The target is a bacterial protein containing a polymerase nucleotidyl transferase domain. Its site spans helices, strand residues and loops, mixing aromatic and charged side chains.

Target sequence: MKHLNQQAIDQLVQTIVQEVDPETVILFGYHARGDARPDSDVDVMVIEQEPFSAQRSRRAEFSRLSAALREFPSALDILLYSCEEFDYWKDSPNHVVGRAQREGKVLHVRH

Starting binder, a 121-residue nanobody: QVQLVESGGGLVQAGGSLRLSCAASGYTDSIDAYGWFRQAPGKEREGVAAMMTFNGMTLYADSVKGRFTISRDKGKNTVYLQMDSLKPEDTATYYCAADSSPQPWDDIEHWGQGTQVTVSS

This is the structural model for those sequences.
């Protein structure tokens, strides 16, 4: 794997912000803990203000982000949550949102 | 791990009703969504109904709207599919699914073994 450096992280965040204008972007998993191997996935949680629904498709949003990030040099694992969903799960010991809350590094917060 | 066991399938006349059950066990605290899928012979598996855990919001395929209802009994860890006004076209193997990711359908982590529904004319 190419190493994950601050320039790559900055470009990742810039692309996400341009595409979906999120409330928060969190790096989590091995790269957030500092125990990543060269082939570790880059785990990113993107938290958006507006809820997902029949009228606002999570799948469509994920597809758009994935396309915009197809040239990122490492394997990406992108998880999309609304603020409501994040708030619901943030204190869960076993849910991925709870893990991201405890061990994640905040990469971006909307003004 | 999460295990899903479906029951309640069978043979029913067109216009009839059937209720499928899916018993979930294991680490269910982290499940974002439950859903029902179906697969008829020679066709791809398709989503039928889904329910979000955090707010109970439901989604249905257009072909079943108004006829099928997904519901959940949290106390029993059981998800149901009430199927009314059944048509021969509803004949399929029905699968319960659980997903601990918000990515719809692409990375479903947990599947039941399926239960057969046959609707005769």
């Amino acid at each position: 794997m190419k190493h994950l450096n601050q320039q790559a992280i900055d470009q990742l965040v810039q692309t996400i912000v341009q595409e979906v204008d999120p409330e928060t972007v969190i790096l989590f998993g091995y790269h957030a803990r500092g125990d990543a191997r060269p082939d570790s996935d880059v785990d990113v949680m993107v938290i958006e203000q507006e809820p997902f629904s029949a009228q606002r498709s999570r799948r469509a949003e994920f597809s758009r982000l994935s396309a915009a990030l197809r040239e990122f040099p490492s394997a990406l694992d992108i998880l999309l949550y609304s603020c409501e969903e994040f708030d619901y799960w943030k204190d869960s010991p076993n849910h991925v949102v709870g893990r991201a809350q405890r061990e994640g590094k905040v990469l971006h917060v909307r003004h | 791990q999460v295990q899903l066991v479906e029951s309640g399938g069978g043979l029913v006349q067109a216009g009839g009703s059937l209720r499928l059950s899916c018993a979930a066990s294991g680490y269910t605290d982290s499940i974002d969504a439950y859903g029902w899928f179906r697969q008829a012979p020679g066709k791809e598996r398709e989503g039928v109904a889904a329910m979000m855990t955090f707010n109970g919001m439901t989604l249905y395929a257009d072909s079943v709207k108004g006829r099928f209802t997904i519901s959940r009994d949290k106390g029993k860890n059981t998800v149901y599919l009430q199927m009314d006004s059944l048509k021969p076209e509803d004949t399929a193997t029905y699968y319960c699914a659980a997903d601990s990711s918000p990515q719809p359908w692409d990375d479903i982590e947990h599947w039941g073994q399926g239960t057969q529904v046959t609707v005769s004319s």

All structures and binding outcomes here are computed predictions, not laboratory measurements. Numbering runs sequentially along each chain rather than by an antibody scheme, and substitutions are always in the binder.

## Mutant 1

The starting design receives p.Asp32Asn, p.Phe54Leu and p.Ser101Ile. Asp32 (CDR1) hydrogen-bonds to target Tyr81, Trp89 and His95; Phe54 (CDR2) rests against target Glu84, Glu85 and Tyr88; Ser101 (CDR3) grazes target Leu79. The mutant is predicted to bind worse. It has no reliable placement, and the three effects cannot be separated.

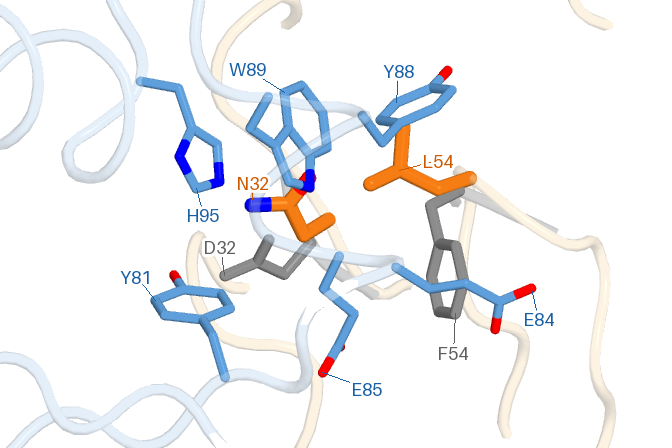
Overlay of p.Phe54Leu and p.Asp32Asn on the earlier pose, with old side chains gray, new ones orange and target residues, including Tyr81 and Tyr88, blue. The close-ups each come from a single predicted structure, whose polar contacts are dashed; the text follows the consensus of the predictions, so the two can differ.

## Mutant 2

Alone, p.Phe54Val replaces the ring lying against target Glu84, Glu85 and Tyr88. Predicted binding is worse than for the start, and the pose is uncertain. Valine is probably too short to cover this helical patch.

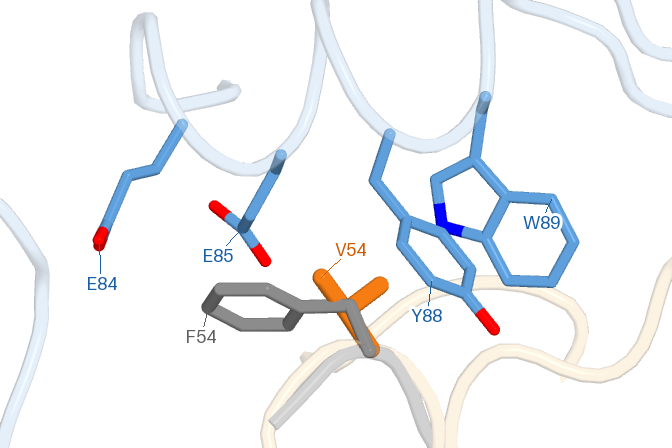
The earlier pose with p.Phe54Val superimposed, near target Glu84, Glu85 and Tyr88.

## Mutant 3

Here p.Phe54Leu joins p.Pro102Ala and p.Pro104Ala. Phe54 covers the helical patch. In CDR3, Pro102 contacts target Arg58, Leu80 and Tyr81, with a backbone hydrogen bond to Arg58, while Pro104 meets target Arg59. This combination is predicted to bind worse than the start. No dependable complex emerges, perhaps because the aromatic ring is lost and CDR3 loosens.

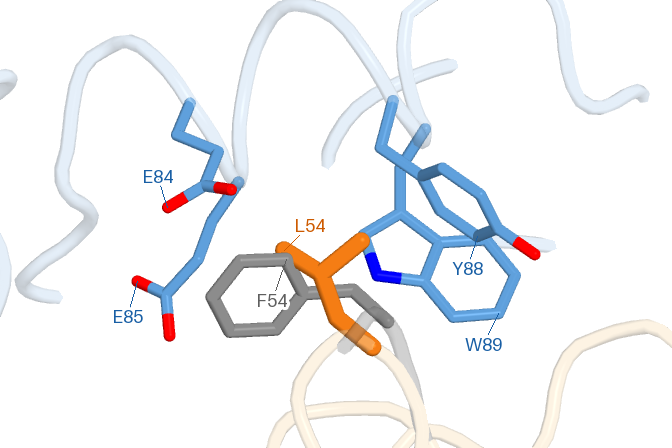
The p.Phe54Leu substitution beside target Glu84, Glu85, Tyr88 and Trp89.

## Mutant 4

The same positions, facing the helical patch and target Arg58 and Arg59, take p.Phe54Leu, p.Pro102Ser and p.Pro104Leu. Binding is predicted to be worse, so the start remains the running best. The pose is unresolved. Every mutant so far puts an aliphatic residue at 54, a plausible shared weakness.

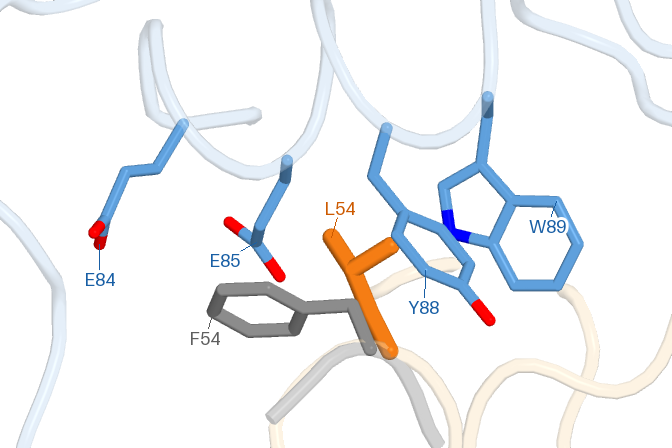
Target Glu84, Glu85 and Tyr88 with p.Phe54Leu laid onto the earlier pose.

## Mutant 5

This mutant combines p.Thr53Val, p.Phe54Tyr and p.Ser101Arg. Thr53 leans on target Trp89, Phe54 covers the helical patch, and Ser101 brushes target Leu79. It is predicted to bind far better and becomes the running best, carrying all three forward.

Val53 and Tyr54 keep their predecessors' partners, while Arg101 forms a salt bridge with target Asp77. Binder Asp32 and Gln103 gain packing against target Tyr81 and Arg58, respectively; binder Ser30 and Leu59 lose target His95 and Ala54. The charge pair and a more hydrophobic neighbor for Trp89 may both help, but neither is tested alone.

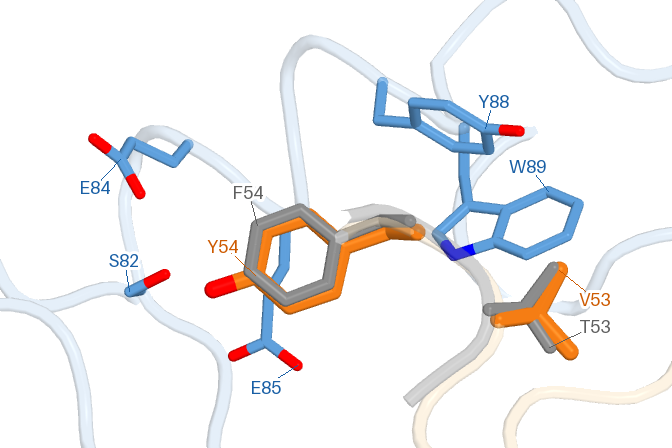
The p.Phe54Tyr and p.Thr53Val substitutions near target Glu84, Tyr88 and Trp89.

## Mutant 6

Next come p.Asp32Glu, p.Tyr54Phe and p.Pro104Ile. Asp32 hydrogen-bonds to target Tyr81, Trp89 and His95, Tyr54 covers the helical patch, and Pro104 now touches target Phe62. Predicted binding is far worse than for the running best.

Phe54 and Ile104 retain those contacts, but Glu32 loses the Trp89 hydrogen bond. Binder Asp29 and Ser30 let go of target Asn94, although Ser30 and Trp105 gain packing elsewhere. The longer glutamate may displace CDR1.

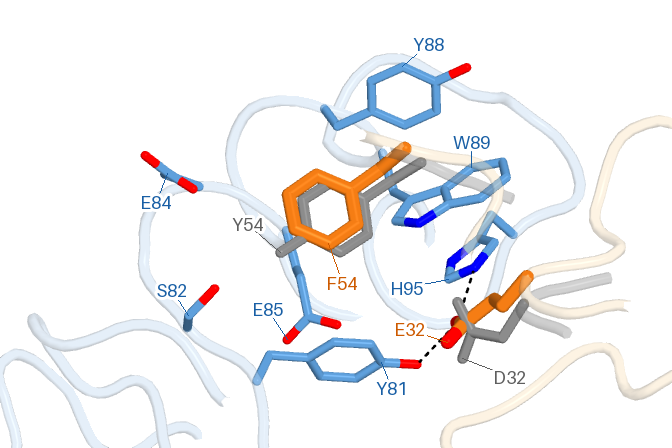
Target Tyr81, Tyr88, Trp89 and His95 around p.Asp32Glu and p.Tyr54Phe.

## Mutant 7

The substitutions are p.Met57Tyr, p.Ser100Arg and p.Arg101Gly. Met57 has no persistent partner, Ser100 skims target Tyr81 and Val96, and Arg101 pairs with target Asp77. The mutant is predicted to bind far worse. It cannot be placed reliably; losing the salt bridge is a likely contributor, though either larger side chain could also interfere.

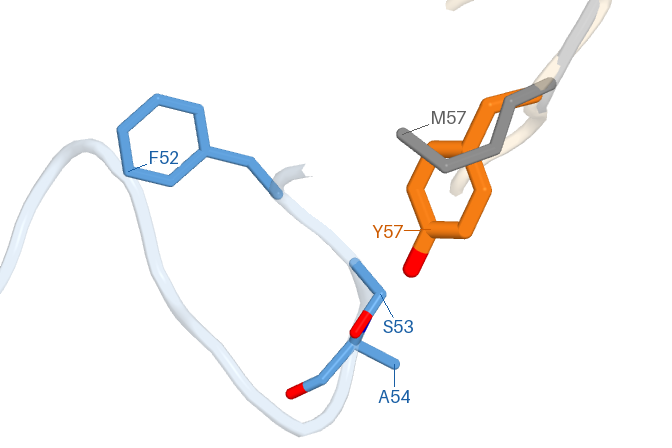
Overlay of p.Met57Tyr on the earlier pose, beside target Phe52, Ser53 and Ala54.

## Mutant 8

With p.Val53Trp, p.Tyr54His and p.Pro104Ile, the residues touching target Trp89, the helical patch and target Phe62 all change. Far worse binding is predicted, without a trustworthy pose. Tryptophan may crowd a space that accommodates valine or threonine, and histidine offers a smaller, more polar ring.

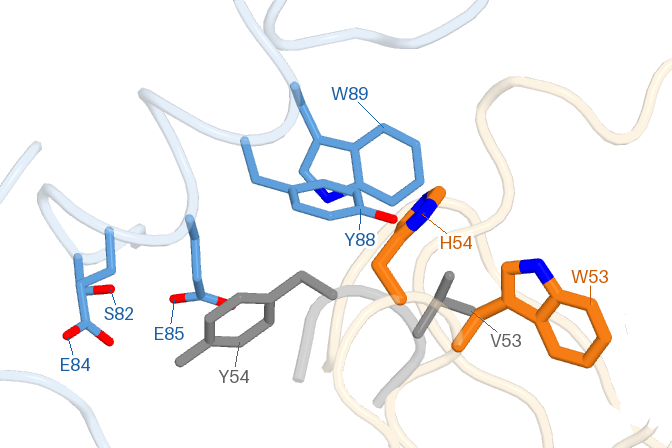
The earlier pose with p.Tyr54His and p.Val53Trp superimposed, near target Tyr88 and Trp89.

## Mutant 9

CDR1 takes p.Asp29Phe, p.Ser30Ala and p.Asp32Val. Asp29 hydrogen-bonds to target Asn94, Ser30 lies against it, and Asp32 bonds to target Tyr81, Trp89 and His95. This version is predicted to bind far worse. Its placement is uncertain, plausibly because nonpolar side chains cannot supply those hydrogen bonds.

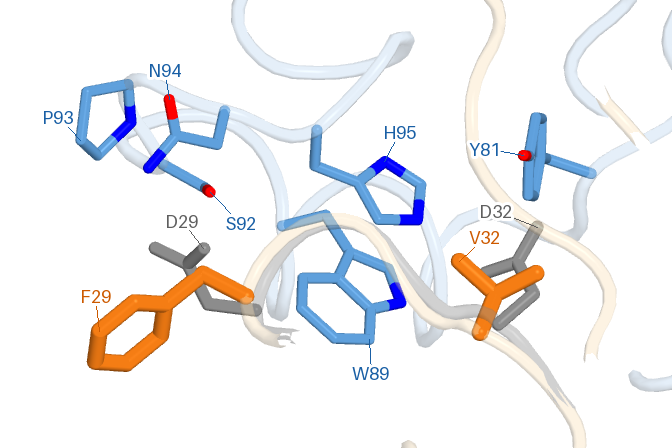
Target Tyr81, Asn94 and His95 with p.Asp29Phe and p.Asp32Val laid onto the earlier pose.

## Mutant 10

The single substitution p.Gln103Gly removes a CDR3 side chain that contacts target Arg58, Phe62 and Leu80 and hydrogen-bonds to the backbone of target Ile78. Predicted binding is about the same, and the running best stands. Gly103 makes no lasting contact, so glutamine's interactions apparently bring little net benefit.

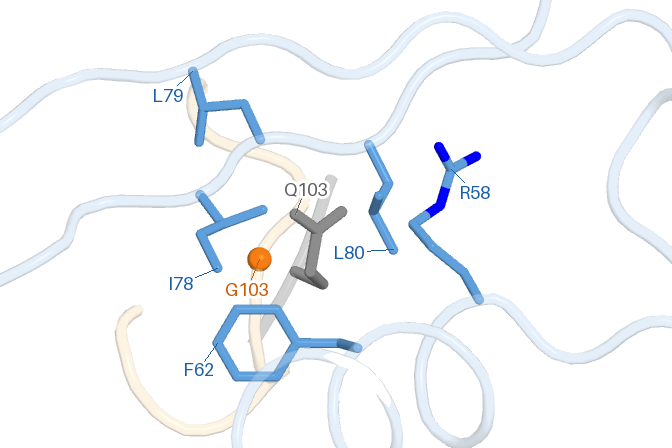
The p.Gln103Gly substitution among target Arg58, Phe62, Ile78 and Leu80.

## Mutant 11

This mutant carries p.Asp29Tyr, p.Asp32Ile and p.Tyr54Asn. Asp29 bonds to target Asn94 and Asp32 to target Tyr81, Trp89 and His95, while Tyr54 covers the helical patch. It is predicted to bind far worse. No clear pose emerges, probably because CDR1 and CDR2 lose their footholds together.

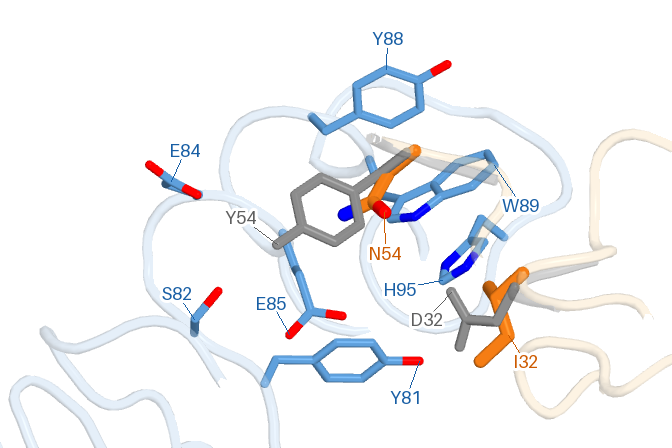
Overlay of p.Tyr54Asn and p.Asp32Ile on the earlier pose, near target Tyr81, Tyr88 and His95.

## Mutant 12

In CDR2, p.Met57Arg replaces a methionine with no consistent target partner. The mutant is predicted to bind better and becomes the running best. Arg57 only brushes target Phe52 and Ser53, so direct contacts do not explain the gain. A charged residue may simply suit this peripheral position.

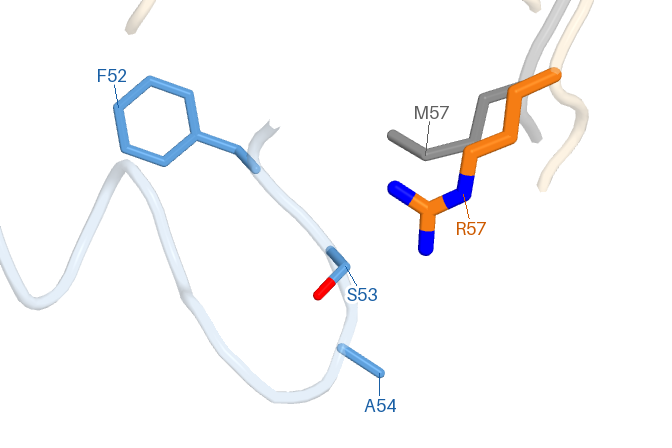
Target Phe52, Ser53 and Ala54 beside p.Met57Arg.

## Mutant 13

The substitution p.Asp29Asn alters a residue that now hydrogen-bonds to target Ser92 and Asn94 through side-chain and backbone atoms. Binding is predicted to be far worse, with no reliable pose. Asparagine is nearly the same size, which suggests that this target loop needs the carboxylate's charge or its paired acceptor oxygens.

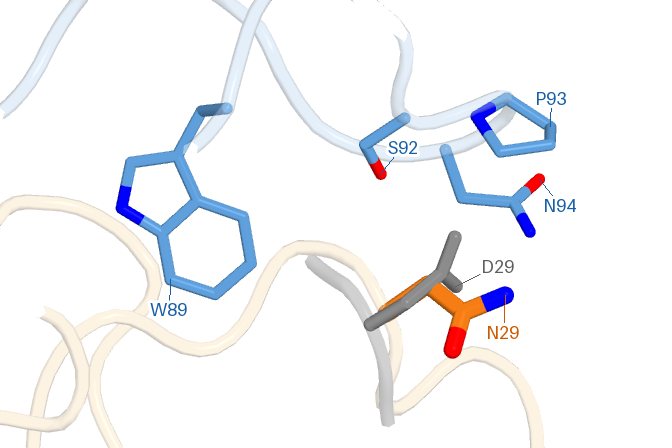
The earlier pose with p.Asp29Asn superimposed, near target Ser92, Pro93 and Asn94.

## Mutant 14

Now p.Gln103Gly is tried with Arg57 present. Gln103 still contacts target Arg58, Phe62, Leu80 and the Ile78 backbone. Predicted binding is essentially unchanged, and the substitution is not kept. Gly103 grazes Arg58, and binder Pro104 gains contact with target Arg59, again suggesting that glutamine is dispensable.

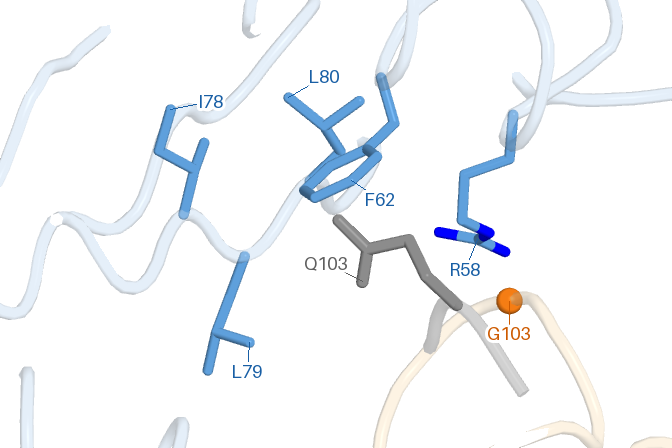
Target Arg58, Phe62, Ile78 and Leu80 around p.Gln103Gly.

## Mutant 15

Here p.Asp29Ile and p.Ser30Ala accompany p.Pro102Arg. Asp29 bonds to target Ser92 and Asn94, Ser30 touches Asn94, and Pro102 sits against target Arg58, Leu79 and Tyr81. The prediction is far worse binding, without a settled pose. Given mutant 13, losing Asp29 could suffice, leaving the other effects unknown.

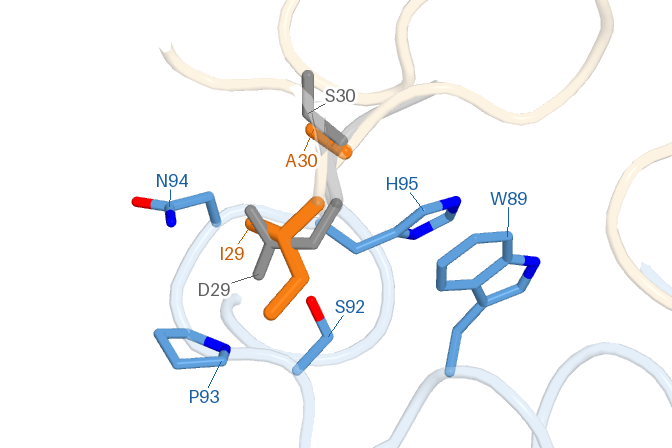
Overlay of p.Asp29Ile and p.Ser30Ala on the earlier pose, beside target Ser92, Asn94 and His95.

## Mutant 16

CDR3 receives p.Gln103Gly, p.Pro104Trp and p.Trp105Gly. Gln103 contacts target Arg58, Phe62, Ile78 and Leu80, whereas Pro104 and Trp105 lack stable partners. The mutant is predicted to bind better, and all three substitutions enter the running best.

Trp104 makes a backbone hydrogen bond to target Arg59, and Gly103 and Gly105 lightly touch target Arg58 and Arg59, respectively. Binder Pro102 loses its bond to Arg58; binder Asp32 loses its bond to target Trp89 and lies near the like-charged target Glu85. The glycines may let the loop settle differently, but these mixed changes do not clearly explain the gain.

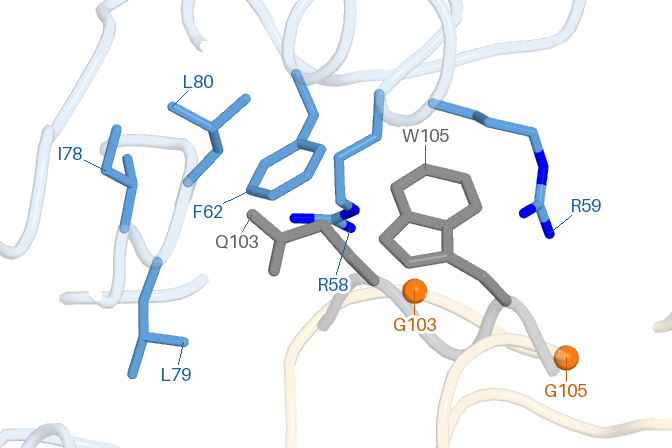
The p.Gln103Gly and p.Trp105Gly substitutions near target Arg58, Arg59 and Phe62.

## Mutant 17

The substitutions are p.Tyr54Pro, p.Arg57Tyr and p.Trp104Tyr. Tyr54 covers the helical patch and now hydrogen-bonds to target Glu84, Arg57 skims target Phe52 and Ser53, and Trp104 has its backbone bond to target Arg59. Predicted binding is far worse, and the running best stands. The pose is uncertain; proline removes the aromatic ring and may distort CDR2, though its effect is not isolated.

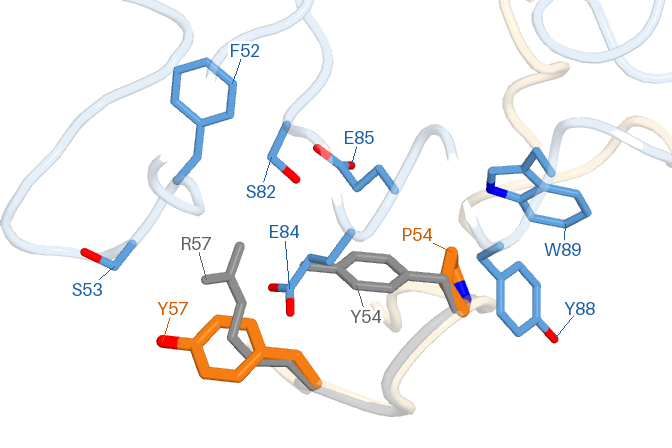
Target Phe52, Ser53, Glu84 and Tyr88 with p.Tyr54Pro and p.Arg57Tyr laid onto the earlier pose.

## What the predictions favor

The overall best is mutant 16, predicted to bind far better than the start through a confidently modelled interface. It carries p.Thr53Val, p.Phe54Tyr, p.Met57Arg, p.Ser101Arg, p.Gln103Gly, p.Pro104Trp and p.Trp105Gly.

Final sequence: QVQLVESGGGLVQAGGSLRLSCAASGYTDSIDAYGWFRQAPGKEREGVAAMMVYNGRTLYADSVKGRFTISRDKGKNTVYLQMDSLKPEDTATYYCAADSRPGWGDDIEHWGQGTQVTVSS

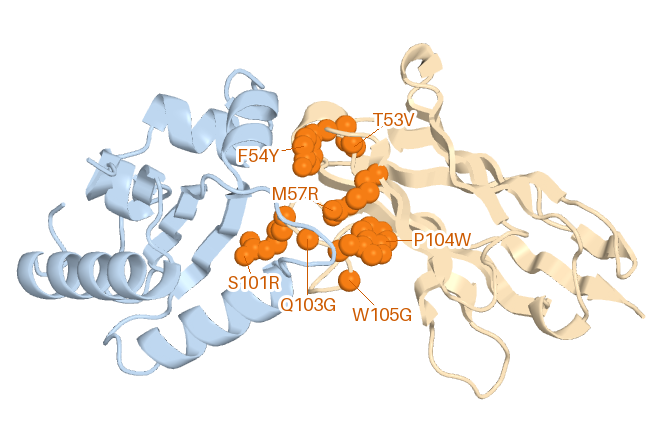
The final complex, with the target pale blue, the binder pale orange and side chains differing from the start as orange spheres.

In CDR1, the predictions favor short acidic side chains: Asp29 for target Ser92 and Asn94, and Asp32 for target Tyr81 and His95. Binder Tyr27 and Ser30 add packing around Asn94. In CDR2, they favor compact Val53 against target Trp89, a tyrosine ring at 54 across target Glu84, Glu85 and Tyr88, and arginine at 57. Single substitutions support the importance of positions 29, 54 and 57; the other preferences rest on combined changes or modelled contacts.

In CDR3, the favored design pairs Arg101 with target Asp77 and Asp106 with target Arg59, while Pro102 lies against target Arg58 and the Leu79–Tyr81 strand. Positions 103 to 105 allow more variation, with glycine, tryptophan and glycine favored as a set. The predictions argue against neutralizing Asp29 or placing aliphatic or smaller residues at 54 and, less directly, against replacing Asp32, adding bulk at 53 or giving up Arg101 or Pro102.